Q: The target is an ACT domain-containing protein.

Target sequence: MAIAHLEVVARSTPELLERICRVLRHRGATLEHLVFSTADERVRIELSARLRGDPDLMVRQLERLPDVETVCRFNTS

Starting nanobody, numbered sequentially along its chain: EVQLVESGGGLVQAGESLRLSCAASGSLSLYSTYGWYRQPPGKQREGVAAIWWEGTRAYAESVKGRFAISKANAKNTVYLQMNSLRPEDTAVYYCKVANRYGDYWGQGTQVTVSS

The predicted pose of the binder on its target:
Amino acid sequence: MAIAHLEVVARSTPELLERICRVLRHRGATLEHLVFSTADERVRIELSARLRGDPDLMVRQLERLPDVETVCRFNTS
Amino acid sequence: EVQLVESGGGLVQAGESLRLSCAASGSLSLYSTYGWYRQPPGKQREGVAAIWWEGTRAYAESVKGRFAISKANAKNTVYLQMNSLRPEDTAVYYCKVANRYGDYWGQGTQVTVSS
């Protein structure tokens, strides 16, 4: 099991959070923490999720979402 | 297209401090995400610290309490203060800025921490 700590920046749209959650579900990720913060028509989403697979595959899938601008991954110990 | 130039790397003893600077050729206000990454010898590049346009900061667990990211928009510069350095902090450190058009990377600066 790997723990992924991600910081996502995206354009603020109504369907954004649903799309992110669908990616988590497709990757078999268990969401442990999520903070959604809106500023200046952007959102920053801090999330932590536990998954068996490679977190970088999930990051790449998130980066391909139409409204997502950046995804940063941090390692956790 | 922005150019990023890192400086401030070098060879230091464990327990010492370094301050990295990343000078951007254009306005930092054009980006939403500003960060430092590192590539240790023989390992993949990993995220170290980030600051966002609204001022929020995040750090890798291994550097929390020791490293501090900041930026000075007036100087178009991103900083990484690295305190209580350890041999495992040895890496090439890269600056990155990003917006909806892409990620932009510096060439990197070597940091070597000896015991």
């Amino acid at each position: 099991m790997a723990i992924a700590h991600l910081e996502v920046v995206a354009r603020s749209t109504p369907e954004l959070l649903e799309r992110i959650c669908r990616v988590l579900r497709h990757r078999g990720a268990t969401l442990e923490h999520l903070v959604f913060s809106t500023a200046d028509e952007r959102v920053r989403i801090e999330l932590s999720a536990r998954l068996r697979g490679d977190p970088d595959l999930m990051v790449r899938q998130l980066e391909r979402l139409p409204d997502v601008e950046t995804v940063c991954r941090f390692n956790t110990s | 297209e922005v150019q990023l130039v890192e400086s401030g790397g070098g060879l230091v003893q464990a327990g010492e401090s370094l301050r990295l600077s990343c000078a951007a050729s254009g306005s930092l206000s054009l980006y939403s995400t500003y960060g430092w990454y590192r590539q240790p010898p023989g390992k993949q590049r990993e995220g170290v610290a980030a600051i966002w346009w609204e001022g929020t900061r995040a750090y890798a667990e291994s550097v929390k309490g020791r490293f501090a990211i900041s930026k000075a928009n007036a100087k178009n510069t991103v900083y990484l203060q690295m305190n209580s350095l350890r041999p495992e902090d040895t890496a090439v450190y890269y600056c990155k800025v990003a917006n909806r058009y892409g990620d932009y990377w510096g060439q990197g600066t070597q940091v070597t921490v000896s015991s």

All structures and binding effects discussed here are computed predictions, with no laboratory measurement behind them.

The first trial is S32→A/W53→P. Binder S32 in CDR1 rests against target R42, while W53 in CDR2 contacts target V9, A39, R42 and R44 and hydrogen-bonds to D40. What happens?

A: The predicted effect is strongly negative, and no reliable binding pose emerges. Proline removes a broad aromatic surface and constrains the backbone, a plausible cause, though S32→A may contribute.

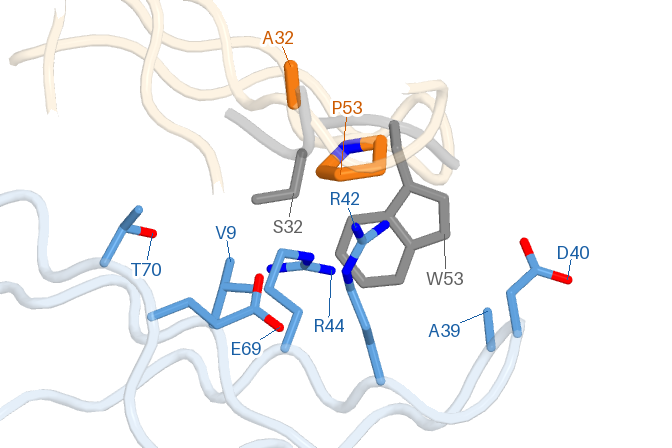
S32→A/W53→P overlaid on the starting pose near target V9, D40, R42 and R44, with old side chains gray, new ones orange and target residues blue. Dashes in these pictures mark polar contacts in a single prediction; only those that persist from model to model count as bonds in the text.

Q: Binder T56 in CDR2 lies against target R44 and hydrogen-bonds to it. How does T56→V fare?

A: It ranks far lower than the start, with no dependable pose. Valine is similar in shape but has no hydroxyl, suggesting that the polar contact matters in this design.

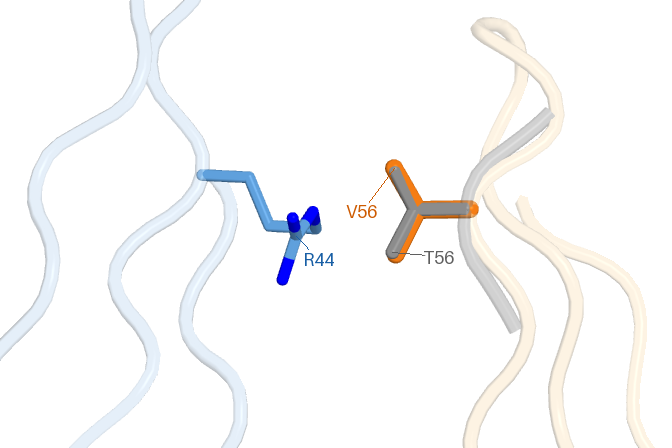
T56→V overlaid on the starting pose beside target R44.

Q: What about Y59→R, at a CDR2 position that only grazes target F74?

A: The ranking is essentially unchanged, so the start remains the current lead. Arginine also just brushes F74, and binder S32 loses its contact with target R42. Position 59 probably lies too near the edge for this substitution to matter much.

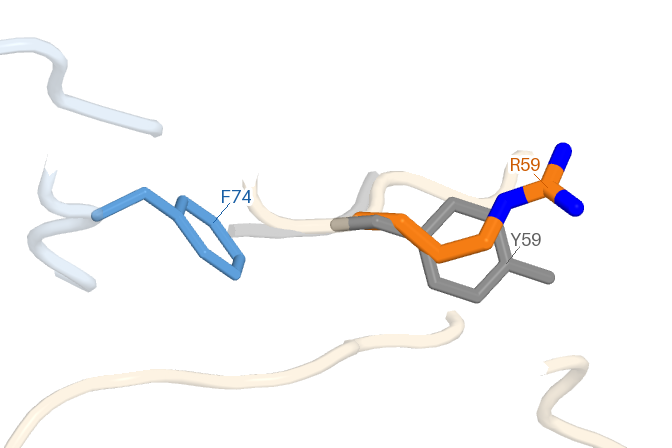
Y59→R beside target F74.

Q: Next is A50→L/R100→W. Binder A50 in CDR2 touches target F74, and R100 in CDR3 lies against target E69.

A: This pair ranks much lower and cannot be placed with confidence. Leucine may crowd F74, while tryptophan removes a positive charge beside acidic E69. Either could be responsible.

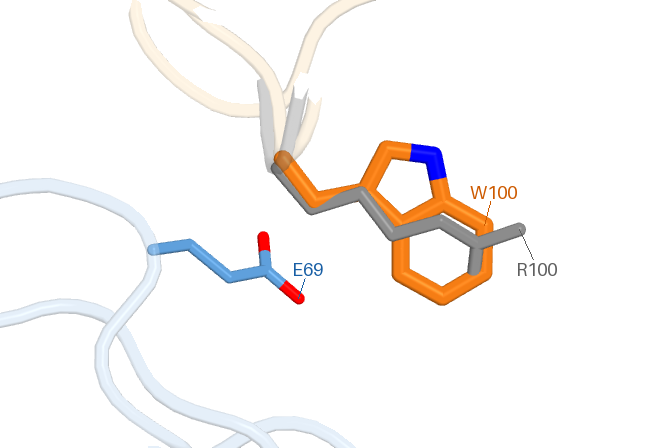
R100→W overlaid on the starting pose near target E69.

Q: And N99→K/R100→D in CDR3? N99 skims target E69 and T70, next to R100's contact with E69.

A: The predicted effect is large and negative, leaving the pose uncertain. Aspartate might repel E69, although the added lysine's part cannot be separated out.

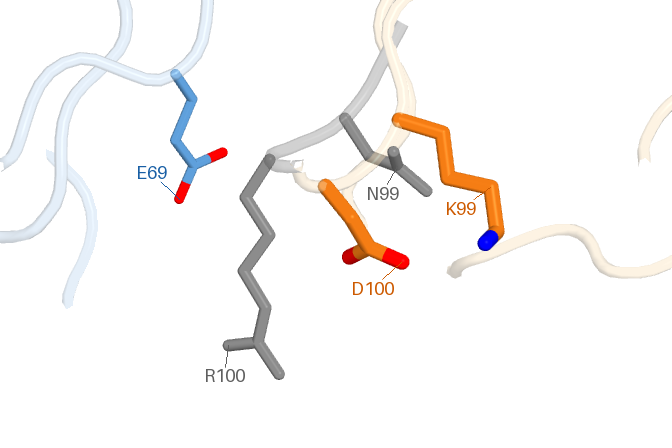
N99→K/R100→D overlaid on the starting pose near target E69.

Q: Binder A58 in CDR2 sits against target F74. What does A58→V do?

A: It ranks far lower, and no convincing complex is predicted. A greasier side chain might seem suited to phenylalanine, but there may be too little room for branched valine.

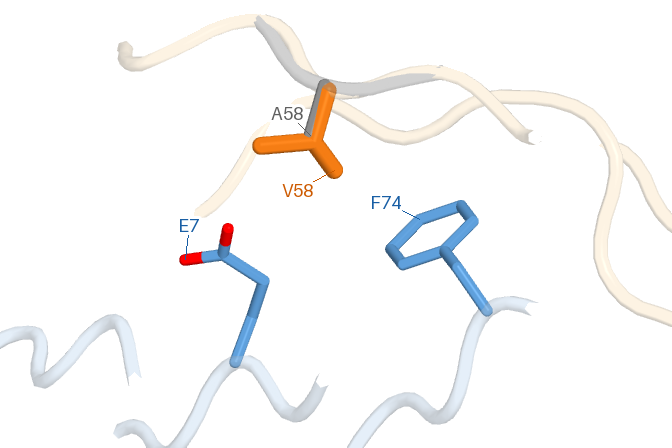
A58→V overlaid on the starting pose near target E7 and F74.

Q: W53→E replaces the binder ring that contacts target V9, A39, R42 and R44 and bonds to D40. What is the result?

A: A strongly negative predicted effect, without a settled pose. Glutamate could in principle pair with the arginines, but it probably cannot replace the ring's broad packing, and D40 may repel it.

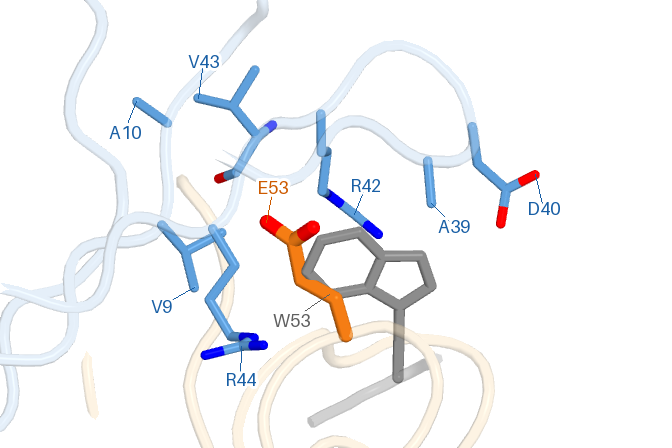
W53→E overlaid on the starting pose among target V9, D40, R42 and R44.

Q: How about S32→G/D103→E? Binder S32 touches target R42, and D103 in CDR3 hardly reaches target T70.

A: The variant ranks much lower, and its placement is unreliable. Glycine may loosen CDR1, or the longer acid may fit poorly near target T70 and E69.

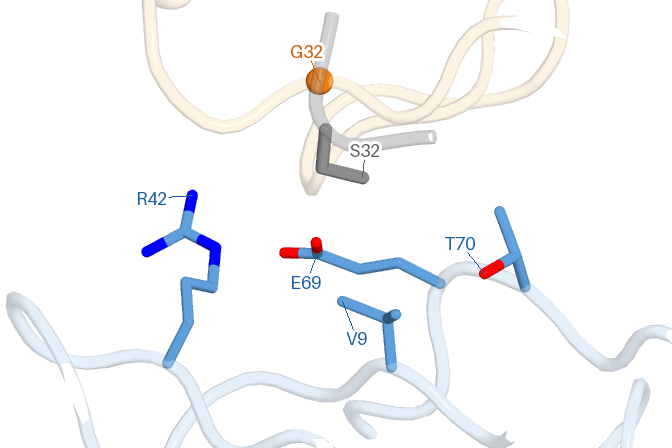
S32→G near target V9, R42, E69 and T70.

Q: W53→L puts leucine at the binder position facing target V9, A39, D40, R42 and R44. How does it compare?

A: It ranks far lower than the current lead, with no trustworthy pose. Hydrophobicity alone seems insufficient. Leucine lacks both the flat face that can lie along arginines and tryptophan's hydrogen-bond donor.

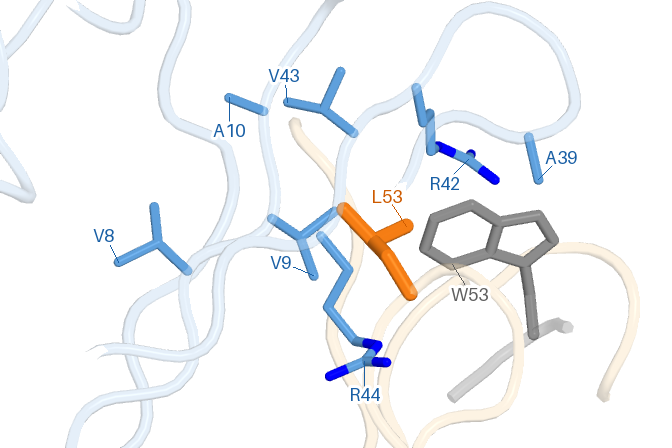
W53→L overlaid on the starting pose among target V9, A39, R42 and R44.

Q: Binder E54 in CDR2 forms a salt bridge with target R44. What follows from E54→L?

A: The predicted effect is sharply negative, and the binding mode is unresolved. Leucine cannot balance the arginine's charge, so the missing ion pair is the likely cause.

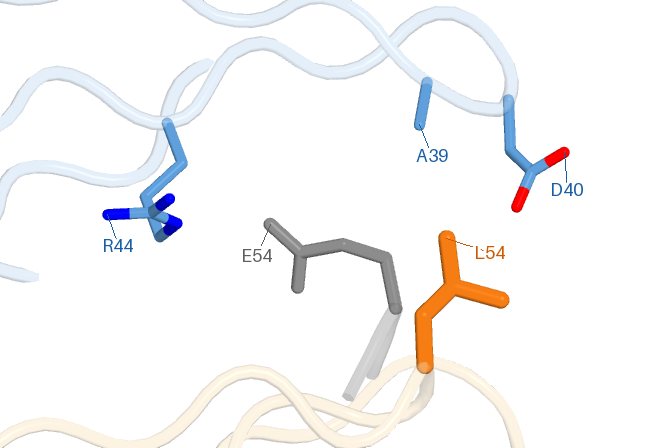
E54→L overlaid on the starting pose near target A39, D40 and R44.

Q: Consider W52→G/A58→S in CDR2. W52 contacts target E7, R44 and F74, and A58 also meets F74.

A: That design ranks much lower and has no clear pose. Deleting the large ring probably leaves a gap, though a polar serine beside F74 could also cost something.

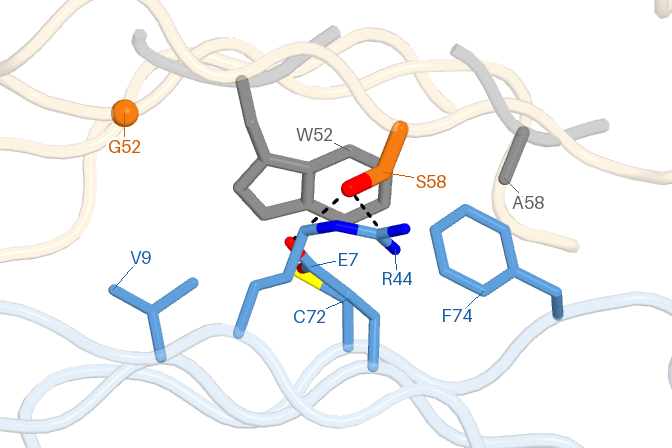
W52→G/A58→S near target E7, R44 and F74.

Q: What of W53→F/R100→A? Binder W53 covers the target patch around V9 and R44, while R100 meets target E69.

A: The predicted effect is heavily negative, with no reliable placement. Phenylalanine is smaller than tryptophan and cannot donate its hydrogen bond, while alanine probably gives up the E69 contact. This trial cannot show whether phenylalanine alone would be tolerated.

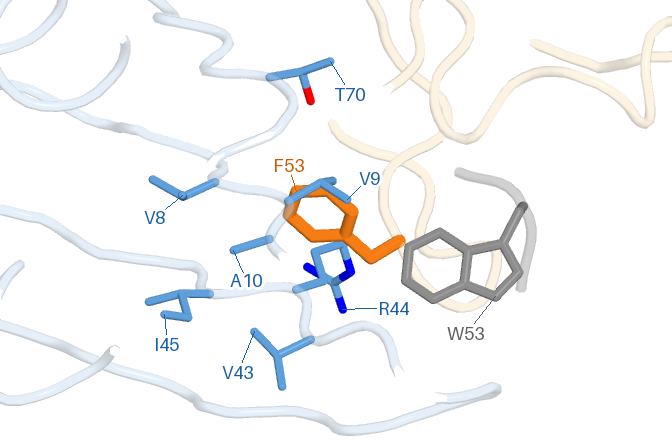
W53→F overlaid on the starting pose near target V9, V43 and R44.

Q: In S32→G/Y59→F, the binder's serine touches target R42 and its tyrosine grazes target F74. Where does this rank?

A: Far lower, with the pose in doubt. Both trials containing S32→G fare badly, which casts suspicion on a more flexible CDR1, but neither isolates it.

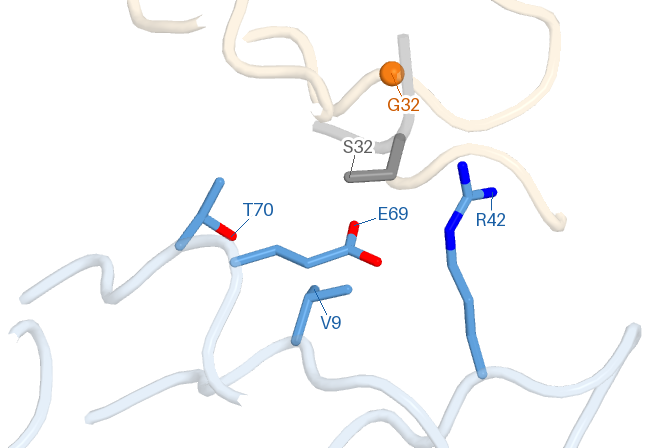
S32→G overlaid on the starting pose near target R42, E69 and T70.

Q: Binder A98 in CDR3 rests on target T70. What does A98→F bring?

A: A large negative predicted effect, and no credible complex. The ring is probably too bulky for the space that alanine's methyl group occupies.

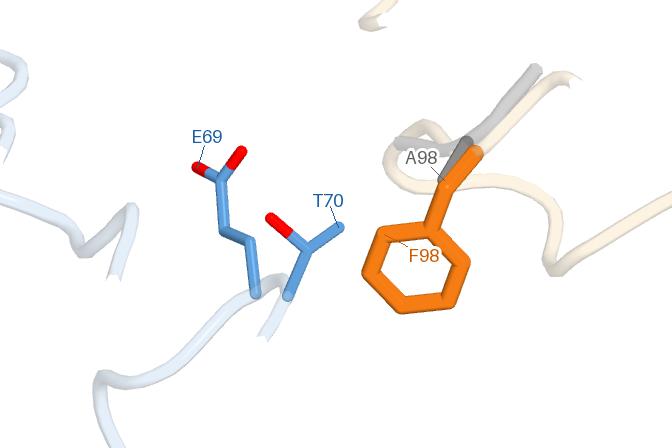
A98→F overlaid on the starting pose beside target E69 and T70.

Q: Next is W52→Y/D103→N. Binder W52 lies against target E7, R44 and F74, and D103 only brushes target T70.

A: This ranks higher and becomes the current lead. Y52 hydrogen-bonds to target E7 and contacts E7, V9 and R44. N103 hydrogen-bonds to target T70 and the backbone of E69.

The framework joins in too: binder Y37 touches target C72, binder Q44 bonds to target D56, and binder G47 makes a backbone-to-backbone hydrogen bond with target R73. The bonds from binder T33 to target T70 and binder T56 to target R44 disappear.

Asparagine plausibly helps by replacing a negative charge near E69 with a donor, and the smaller ring may let the nanobody settle differently. Neither substitution can take the credit alone.

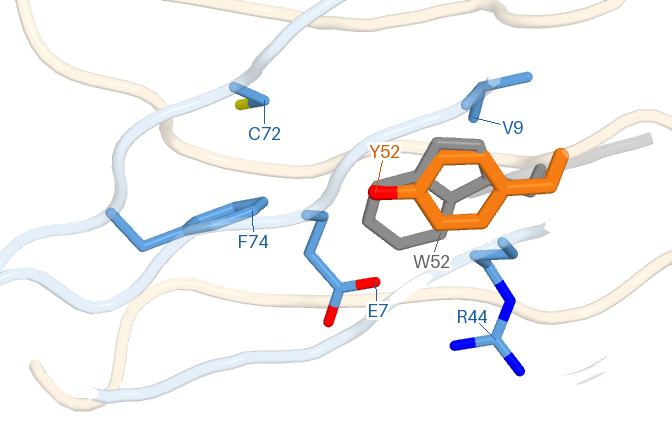
W52→Y among target E7, V9, R44 and F74.

Q: Binder Y52 now bonds to target E7 and contacts E7, V9 and R44. What does Y52→F do?

A: Its predicted effect is positive, so the current lead now carries F52 and N103. F52 keeps all three packing contacts without the hydrogen bond. Binder A58 gains contact with target E7, while binder Y37 leaves target C72 and binder W53 loses its bond to target D40. The ring appears to be what counts, and the hydroxyl's bond may not repay the cost of shedding water.

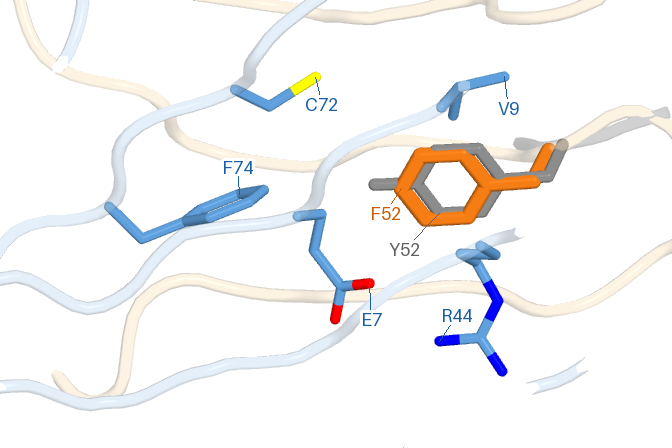
Y52→F among target E7, V9, R44 and F74.

Q: Binder T33 in CDR1 sits against target T70. How does T33→D fare?

A: It ranks far lower than the current lead. D33 keeps that contact and even adds a hydrogen bond to T70, and binder Y31 now touches target R42. However, binder S32 loses its contact with R42 and a bond to target E69, and binder W53 loses a bond to the backbone of target A39. Extra negative charge near E69 may shift the loops, costing more than the new bond returns.

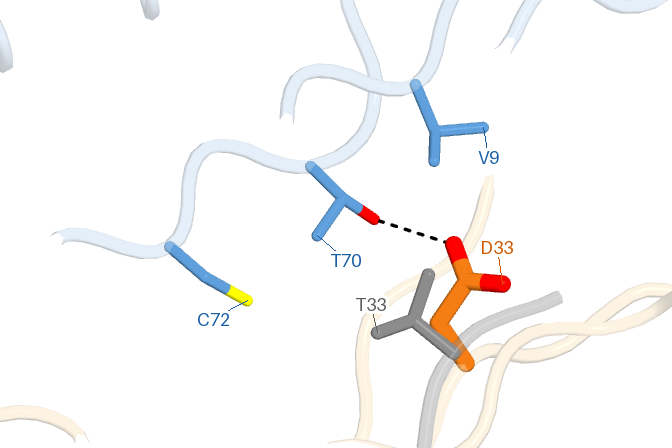
T33→D near target V9, T70 and C72.

Q: And F52→G/T56→F? Binder F52 contacts target E7, V9 and R44, and T56 also leans on R44.

A: The predicted effect is strongly negative, with no dependable pose. A ring at 56 apparently cannot stand in for the one removed from 52, and it may itself crowd R44.

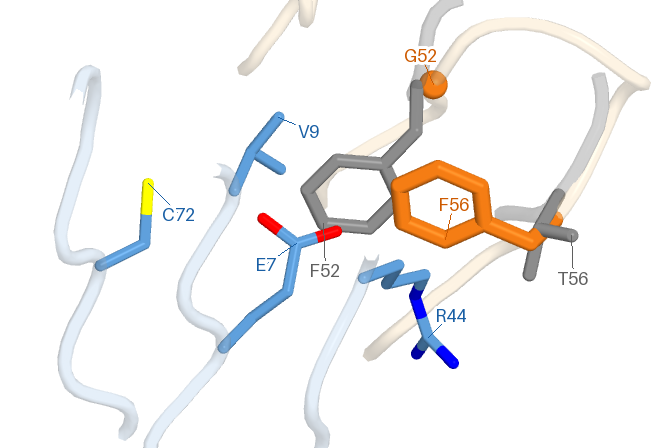
F52→G/T56→F overlaid on the current lead's pose near target E7, V9 and R44.

Q: Which design comes out best overall?

A: The one carrying W52→F/D103→N relative to the start. It ranks far higher than the starting nanobody, and its interface is predicted with moderate confidence.

Final sequence: EVQLVESGGGLVQAGESLRLSCAASGSLSLYSTYGWYRQPPGKQREGVAAIFWEGTRAYAESVKGRFAISKANAKNTVYLQMNSLRPEDTAVYYCKVANRYGNYWGQGTQVTVSS

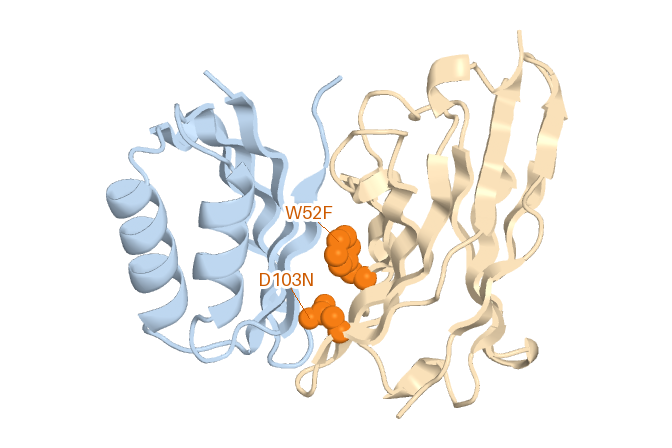
The final complex, with the target pale blue, the binder pale orange and the side chains from W52→F/D103→N as orange spheres.

Q: What does this target want from a binder?

A: The predictions favor an aromatic CDR2 against the target strands carrying E7, V9, R42 and R44. That means phenylalanine at binder position 52, tryptophan at 53, and glutamate at 54 to pair with target R44, with T56 alongside.

Near target E69 and T70, they favor neutral polar side chains at binder positions 32, 33 and 103, with binder K96 also bonding to T70. Binder R100 lies against E69 but close to the like charge of target R11. It is never changed alone, so its value remains uncertain. Framework residues Q44, E46 and G47 add hydrogen bonds to target D56, N75 and R73, respectively.

The predictions disfavor extra bulk at binder A58 or A98, an acid at 33, leucine or glutamate at 53, and hydrophobic replacements at 54 or 56. Glycine at 32 or 52 is also suspect, though only from paired substitutions. Overall, they favor well-fitted rings and small residues where space seems tight, and an extra hydrogen bond does not by itself make a design rank higher.